Reshaping a minibinder for a CHRD domain-containing protein

The target was a CHRD domain-containing protein from Pseudomonadota, possibly a single domain of the full protein.

Target sequence: MIRRTTLAVILAGFFAVPAFAAKEMPLTINLGAQNDSGETGTATLTPEGHKTKVVIELTNAPAGVAQPAHIHEGTCAKLDKAPKWKLEPVKDGKSTTMVPASLETILKDKTAINVHKSPDEIQVYVACGDIVHSKK

Starting minibinder, 90 residues: FLQDVIRRREQLEEQIEDNLEMYERFFRNLRRQGIKTRRQRRRDRREFYRQFRRNTREKRRDLKREVREEAREKGYRGLIPIIIRNPLPW

Predicted structure:
């Protein structure tokens, strides 16, 4: 009696190479109102290759004002005066910027997203959030 | 590869120029407003430029590091000296 052992070739033994190695997941932070502005919202930082897409969404932003925005070194409690990365101004509560640095590079030091009241009042802050990982 | 690096350098320099122009306008307006003394304005301006120069140096160094790492990964090591040593503007 001959037992035929079927050689089962496990085709699942080779898979397509993983599509890509994602560097980092998108990061969303809260922006808190500063100086009683009433402006609050979020910023979402999404890795895109060697760049980072930063989307700011604010509630109660004044109509018709382009509010300057930057990433500063430091925290909202103690920001550097000089900005580190320019963001597109917040217009109608929205800003989208492609920052020419990786998210890893942005996170290398303590940084925060800060929104200024207007081009002529850049010393007045209206919204700020520390760039930190959410716990999830 | 080379065109992407040139574009990233240009974007970085645009960021630097835009920030500088905004704050130079701010400092001129601050003088006109008269809220701060001349000594206070000089101190604020010195602190800003010290931080700005440090930030600029770090941004350029970080970009060079990232480009160098990318070139090694992609097998373009022969291009690193040309890209990094370009004497024209950063």
């Amino acid at each position: 009696m001959i037992r035929r052992t079927t050689l089962a070739v496990i085709l699942a033994g080779f898979f397509a190479v993983p599509a890509f190695a994602a560097k980092e997941m998108p990061l969303t932070i809260n922006l808190g109102a500063q100086n009683d502005s009433g402006e609050t919202g979020t910023a979402t930082l999404t890795p895109e290759g060697h760049k980072t897409k930063v989307v700011i969404e604010l509630t109660n932003a004044p109509a018709g004002v382009a509010q300057p925005a930057h990433i500063h070194e430091g925290t909202c409690a103690k920001l550097d005066k000089a900005p580190k990365w320019k963001l597109e101004p917040v217009k109608d509560g929205k800003s989208t910027t492609m920052v020419p640095a990786s998210l890893e590079t942005i996170l290398k030091d303590k940084t925060a997203i800060n929104v200024h009241k207007s081009p002529d009042e850049i010393q007045v802050y209206v919204a700020c959030g520390d760039i930190v990982h959410s716990k999830k | 590869f080379l065109q992407d690096v040139i574009r990233r350098r240009e974007q970085l320099e645009e960021q630097i120029e835009d920030n500088l122009e905004m704050y130079e306008r701010f400092f001129r307006n601050l003088r006109r407003q008269g809220i701060k003394t001349r000594r206070q304005r000089r101190r604020d301006r010195r602190e800003f430029y010290r931080q700005f120069r440090r930030n600029t140096r770090e941004k350029r160094r970080d970009l060079k590091r990232e480009v160098r790492e990318e070139a090694r990964e992609k097998g373009y090591r022969g291009l690193i000296p040309i890209i990094i040593r370009n004497p024209l503007p950063w």

The site combined strands, loops and part of a helix. Binder helix 1 ran from target His50 and Lys51, across Trp85 and Lys86, to target His70 and the loop bearing Ile122. Binder helix 2 followed the target stretch from Asp80 to Trp85 and reached target Ser102, Thr105 and Lys108.

All structures and binding effects described here were computed, not measured. Each step made one or more swaps in the baseline, the best design up to that point.

Step 1. With Gln40Glu, the binder was predicted to bind more strongly, and this variant became the baseline. Neither side chain at this helix 2 position made a lasting contact with the target. Elsewhere, binder Tyr23 replaced binder Met22 against target His70. The swap added a negative charge, but the contacts offered no direct explanation for the gain.

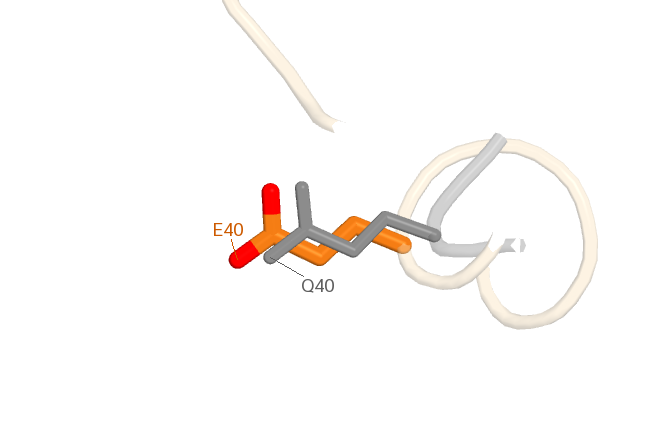
Gln40Glu is shown with the old side chain gray and the new one orange; target residues, blue in the close-ups, are too distant to appear here. Each close-up shows one of several predicted models, with close polar atoms joined by dashes; a bond that most other predictions lack is treated as absent in the text.

Step 2. Predicted binding after Gln51Arg was worse than the baseline's. On helix 2, glutamine had rested against target Asp80 and hydrogen-bonded to the backbone of target Lys81 and Ala82. Arginine formed a salt bridge with Asp80 but gave up both backbone bonds, suggesting that a close fit to this loop mattered more than an added charge pair.

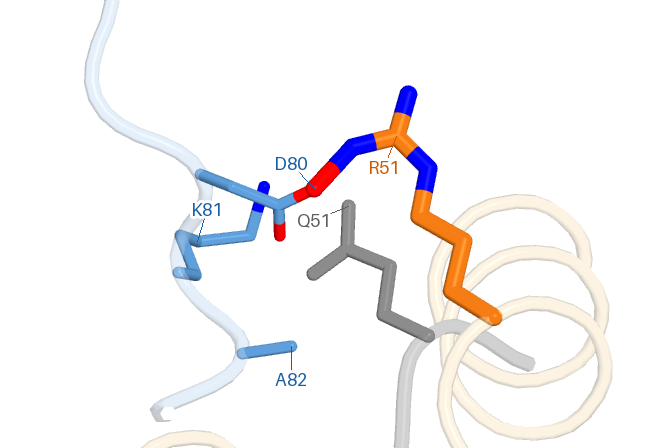
Gln51Arg is shown beside target Asp80, Lys81 and Ala82.

Step 3. The Phe52Val mutant looked like a setback in the model. Both side chains on helix 2 only grazed target Ala82, but binder Glu47 lost its packing on target Lys81, and binder Tyr23 left target His70. The ring may have supported neighboring side chains, and valine is also less comfortable in a helix.

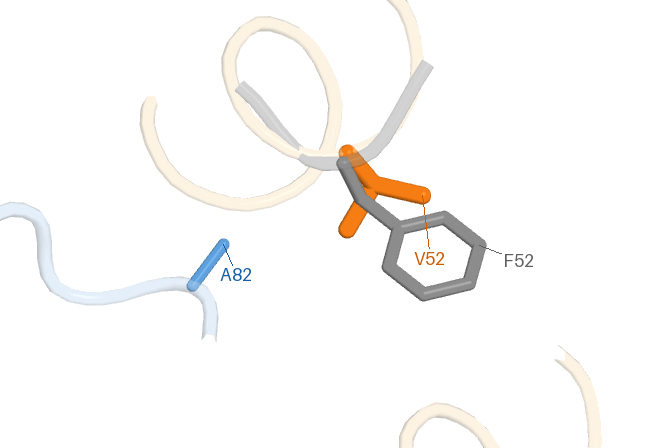
Phe52Val is shown near target Ala82.

Step 4. With Gln11Trp, Arg25Tyr and Glu58Tyr together, the binder was expected to bind far less strongly. On helix 1, tryptophan lay against target Lys51 and Pro100 without glutamine's hydrogen bond to Lys51, while Tyr25 gained a hydrogen bond to target Asp120. On helix 2, replacing Glu58 removed an acid close to target Glu73 and Asp109, but also broke a salt bridge to target Lys84. The lost polar contacts may have outweighed the gains, though no single swap could be blamed.

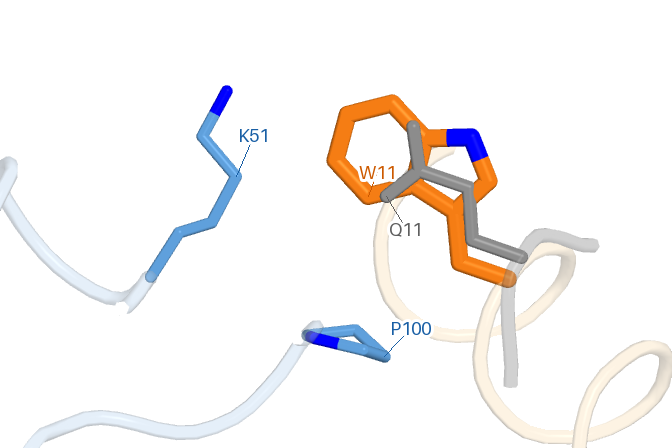
Gln11Trp is shown with target Lys51 and Pro100.

Step 5. Computed binding after Gln15Glu, Met22Lys and Glu70Ser was far worse than the baseline's. Binder Gln15 had touched target Trp85, Lys86 and Pro100 and bonded to the Lys86 backbone. Binder Met22 had rested on target Pro68 and Ile122, and binder Glu70 had hydrogen-bonded to target His50. The variant could not be placed reliably on the target, so the cause remained unresolved.

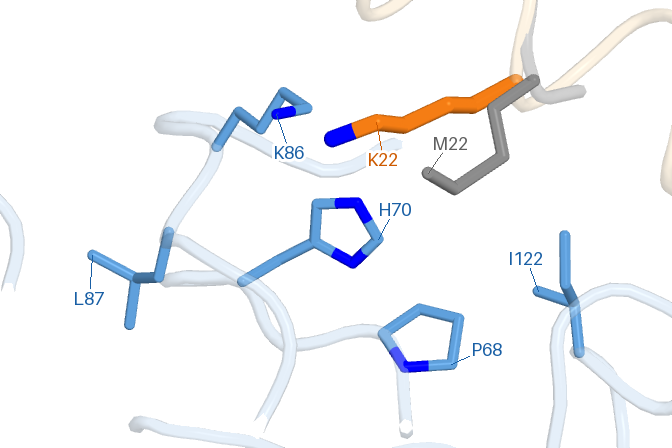
Met22Lys is laid onto the earlier design's pose, beside target Pro68, His70, Lys86 and Ile122.

Step 6. The Met22Tyr mutant looked like a loss in predicted binding. Tyrosine kept this helix 1 position's contacts with target Pro68 and Ile122 and added target His70. However, binder Tyr23 left His70, binder Asn19 left target Lys86, and binder Asn55 lost its bond to the backbone of target Pro83. The larger ring probably gained its contact at the expense of others.

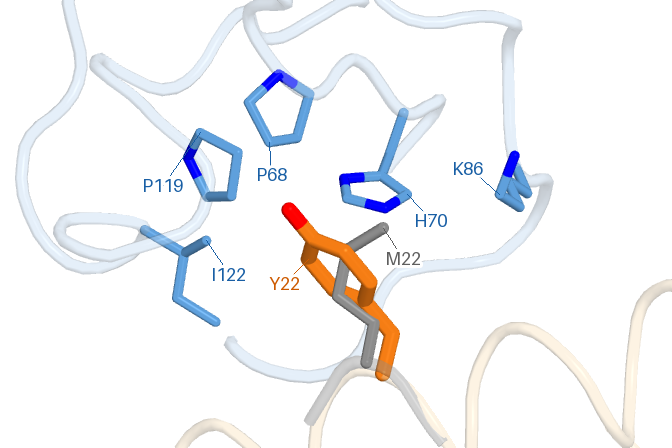
Met22Tyr is shown among target Pro68, His70, Lys86 and Ile122.

Step 7. Given Asn19Ser, Met22Arg and Phe26His, the binder was predicted to bind far less strongly. These helix 1 positions had together covered target Pro68, Pro83, Lys86, Ile122 and Gln123, and no dependable model of the new complex emerged. As in step 5, a positive charge at binder position 22 may have been unwelcome near target Lys86, but neither step tested it alone.

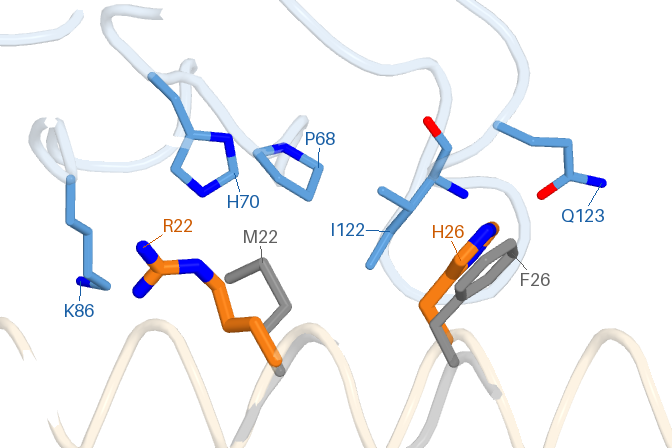
Phe26His and Met22Arg are laid onto the earlier design's pose, near target His70, Lys86, Ile122 and Gln123.

Step 8. Modelled binding after Arg8His fell below the baseline's. Early in helix 1, arginine had leaned on target His50. Histidine kept that contact, added target Lys51 and Pro100, and bonded to the Pro100 backbone. Farther away, binder Tyr23 lost target His70 and Ile122, and binder Glu47 lost target Lys81. A closer fit at one end may have loosened the other.

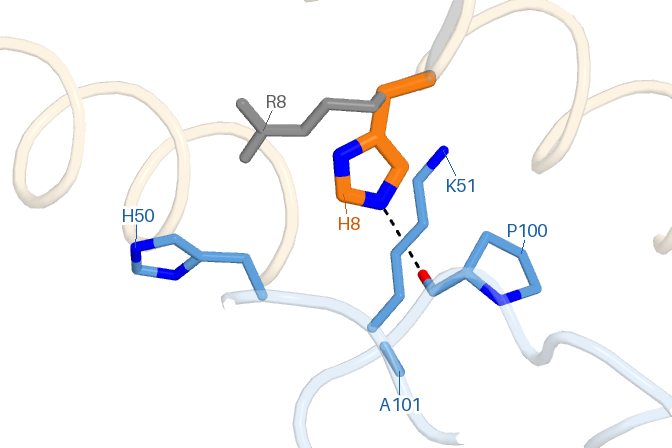
Arg8His is shown with target His50, Lys51, Pro100 and Ala101.

Step 9. Glu66Asp looked like a move backward in the prediction. On helix 2, glutamate had hydrogen-bonded to target Ser102 and Thr105, whereas aspartate scarcely reached them. The two acids have the same charge but differ by one methylene group, so length was the likely issue.

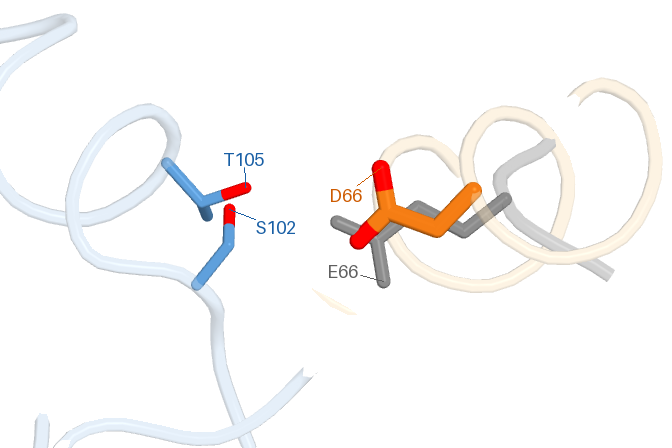
Glu66Asp is shown beside target Ser102 and Thr105.

Step 10. With Asn55Asp, the binder was expected to bind far less strongly. This helix 2 asparagine had lain against target Lys84 and hydrogen-bonded to the backbone of target Pro83. Aspartate lost both contacts and put a negative charge near target Glu73. It is similar in shape but cannot donate a hydrogen bond to a backbone carbonyl, which together with the repulsion plausibly explained the drop.

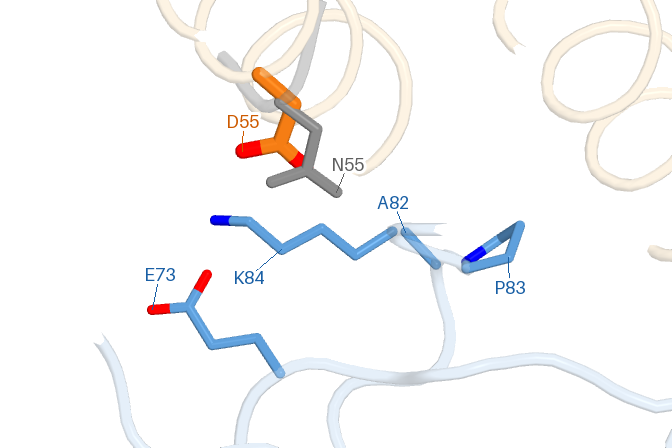
Asn55Asp is shown with target Glu73, Ala82, Pro83 and Lys84.

Step 11. Predicted binding after Met22Glu was better than the baseline's, and the swap was carried forward with Gln40Glu. Glutamate gave up target Pro68 but stayed against target Ile122, hydrogen-bonded to target His70 and touched target Lys86. An acid apparently suited this histidine and lysine neighborhood better than methionine or tyrosine had.

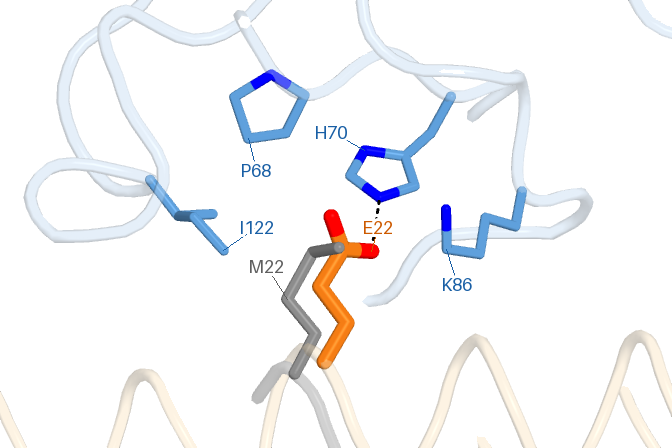
Met22Glu is shown among target Pro68, His70, Lys86 and Ile122.

Step 12. The mutant combining Tyr23Leu, Phe52Leu and Arg65Lys looked weaker than the new baseline in the model. On helix 1, Tyr23 had spanned target His70, Pro83 and Ile122, and leucine held none of them. Binder Phe52 and Arg65 had only brushed the target, and their replacements did even less. Losing the tyrosine ring was the likeliest cause, although step 3 had shown that position 52 could matter too.

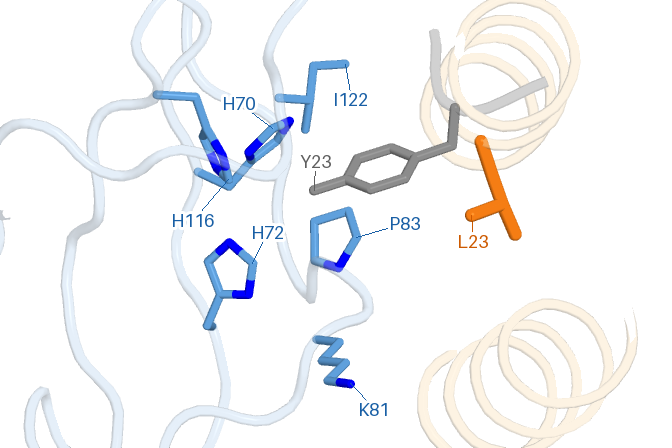
Tyr23Leu is shown with target residues including His70, Pro83 and Ile122.

Step 13. With Asn29Arg, Asp62Ile and Glu66Gln, the binder was predicted to bind less strongly. On helix 1, Arg29 turned a hydrogen bond with target Asp120 into a salt bridge. On helix 2, Ile62 still touched target Thr105 but lost the salt bridge to target Lys108, and Gln66 bonded to Thr105 but no longer to target Ser102. The two acids together seemed worth more than the new charge pair, though the effects were not separated.

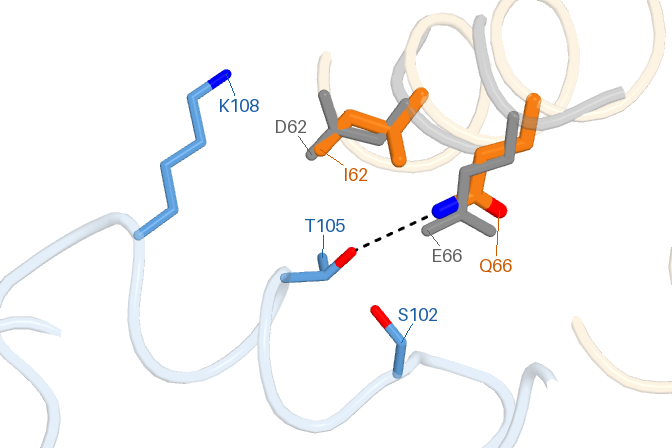
Asp62Ile and Glu66Gln are shown beside target Ser102, Thr105 and Lys108.

Step 14. Computed binding after Phe26Leu was worse than the baseline's. The ring on helix 1 had covered target Asp120, Ile122 and Gln123, while leucine only skimmed Gln123. Binder Asn29 also lost its hydrogen bond to Asp120. Leucine appeared to release this loop while offering nothing in exchange.

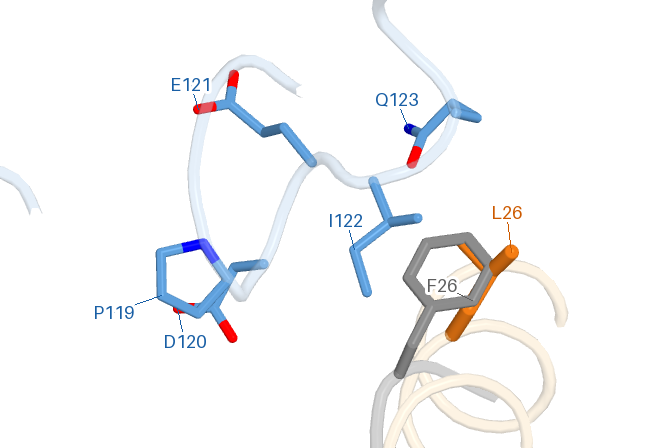
Phe26Leu is shown against the target loop from Pro119 to Gln123.

Step 15. The Asn19Phe mutant looked like a large setback in predicted binding. On helix 1, asparagine had sat against target Pro83 and Lys86, and phenylalanine added target His70, Lys84 and Trp85. Meanwhile, binder Gln15, Glu22 and Tyr23 lost their packing on target Trp85, Lys86 and His70, respectively. The bulky ring probably crowded out its own neighbors.

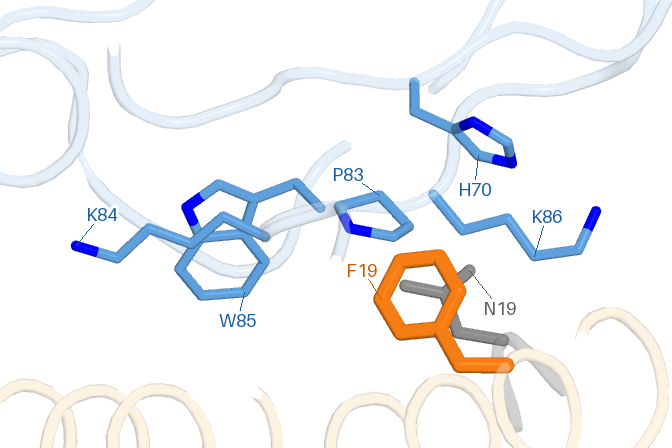
Asn19Phe is shown with target His70, Pro83, Lys84, Trp85 and Lys86.

Step 16. With Phe26Asn, Lys36Gly and Lys59Thr, the binder was predicted to bind more strongly, and all three swaps were kept. Binder Asn26 covered less of the loop than phenylalanine but, unlike leucine, held target Ile122 and hydrogen-bonded to its backbone. Position 36, in a binder loop, had no lasting target contact before or after. On helix 2, Thr59 stayed against target Lys84 and Trp85 without lysine's bond to the Lys84 backbone. Helix 1 contacts also shifted, with binder Asp4 gaining a salt bridge to target Lys51 and binder Gln11 bonding to the backbone of target Met98. The new polar contacts may have helped, but no swap could be credited alone.

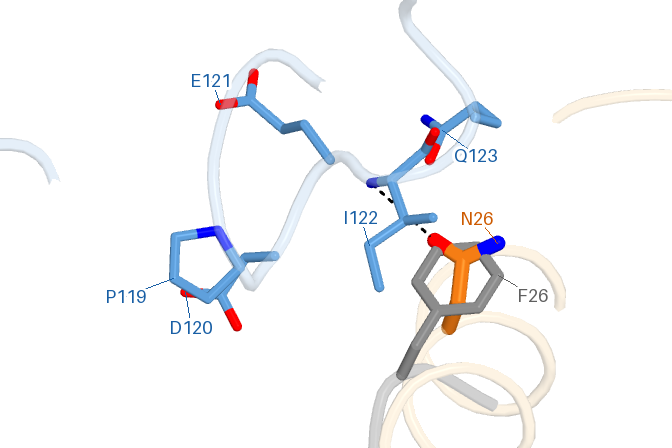
Phe26Asn is shown against the target loop from Pro119 to Gln123.

The best design came from step 16 and carried Met22Glu, Phe26Asn, Lys36Gly, Gln40Glu and Lys59Thr. Its predicted binding was far better than the starting design's, and its interface was modelled with confidence.

Final sequence: FLQDVIRRREQLEEQIEDNLEEYERNFRNLRRQGIGTRRERRRDRREFYRQFRRNTRETRRDLKREVREEAREKGYRGLIPIIIRNPLPW

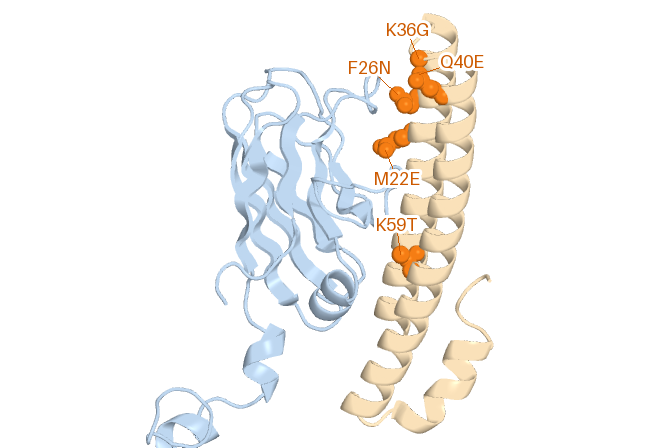
The final complex is shown with the target pale blue, the binder pale orange and the side chains that differ from the start as orange spheres.

On binder helix 1, the predictions favored a compact asparagine at 19, glutamate at 22 facing target His70 and Lys86, and probably tyrosine at 23, whose contact with His70 vanished in many weaker variants. Position 26 seemed to need a hold on the target's Ile122 loop, through either a phenyl ring or a backbone hydrogen bond. On helix 2, they favored the amides Gln51 and Asn55 for bonding to the target backbone from Lys81 to Pro83, phenylalanine at 52, and a glutamate at 66 long enough to reach target Ser102 and Thr105. Binder Gln11, Gln15, Glu58 and Asp62 also looked worth keeping, though they were changed only in combinations.

The predictions disfavored bulky rings at binder positions 19 and 22, histidine at 8, charges in place of the amides at 51 and 55, and possibly a positive charge at 22. Extra contacts at one position tended not to pay when established ones were lost elsewhere.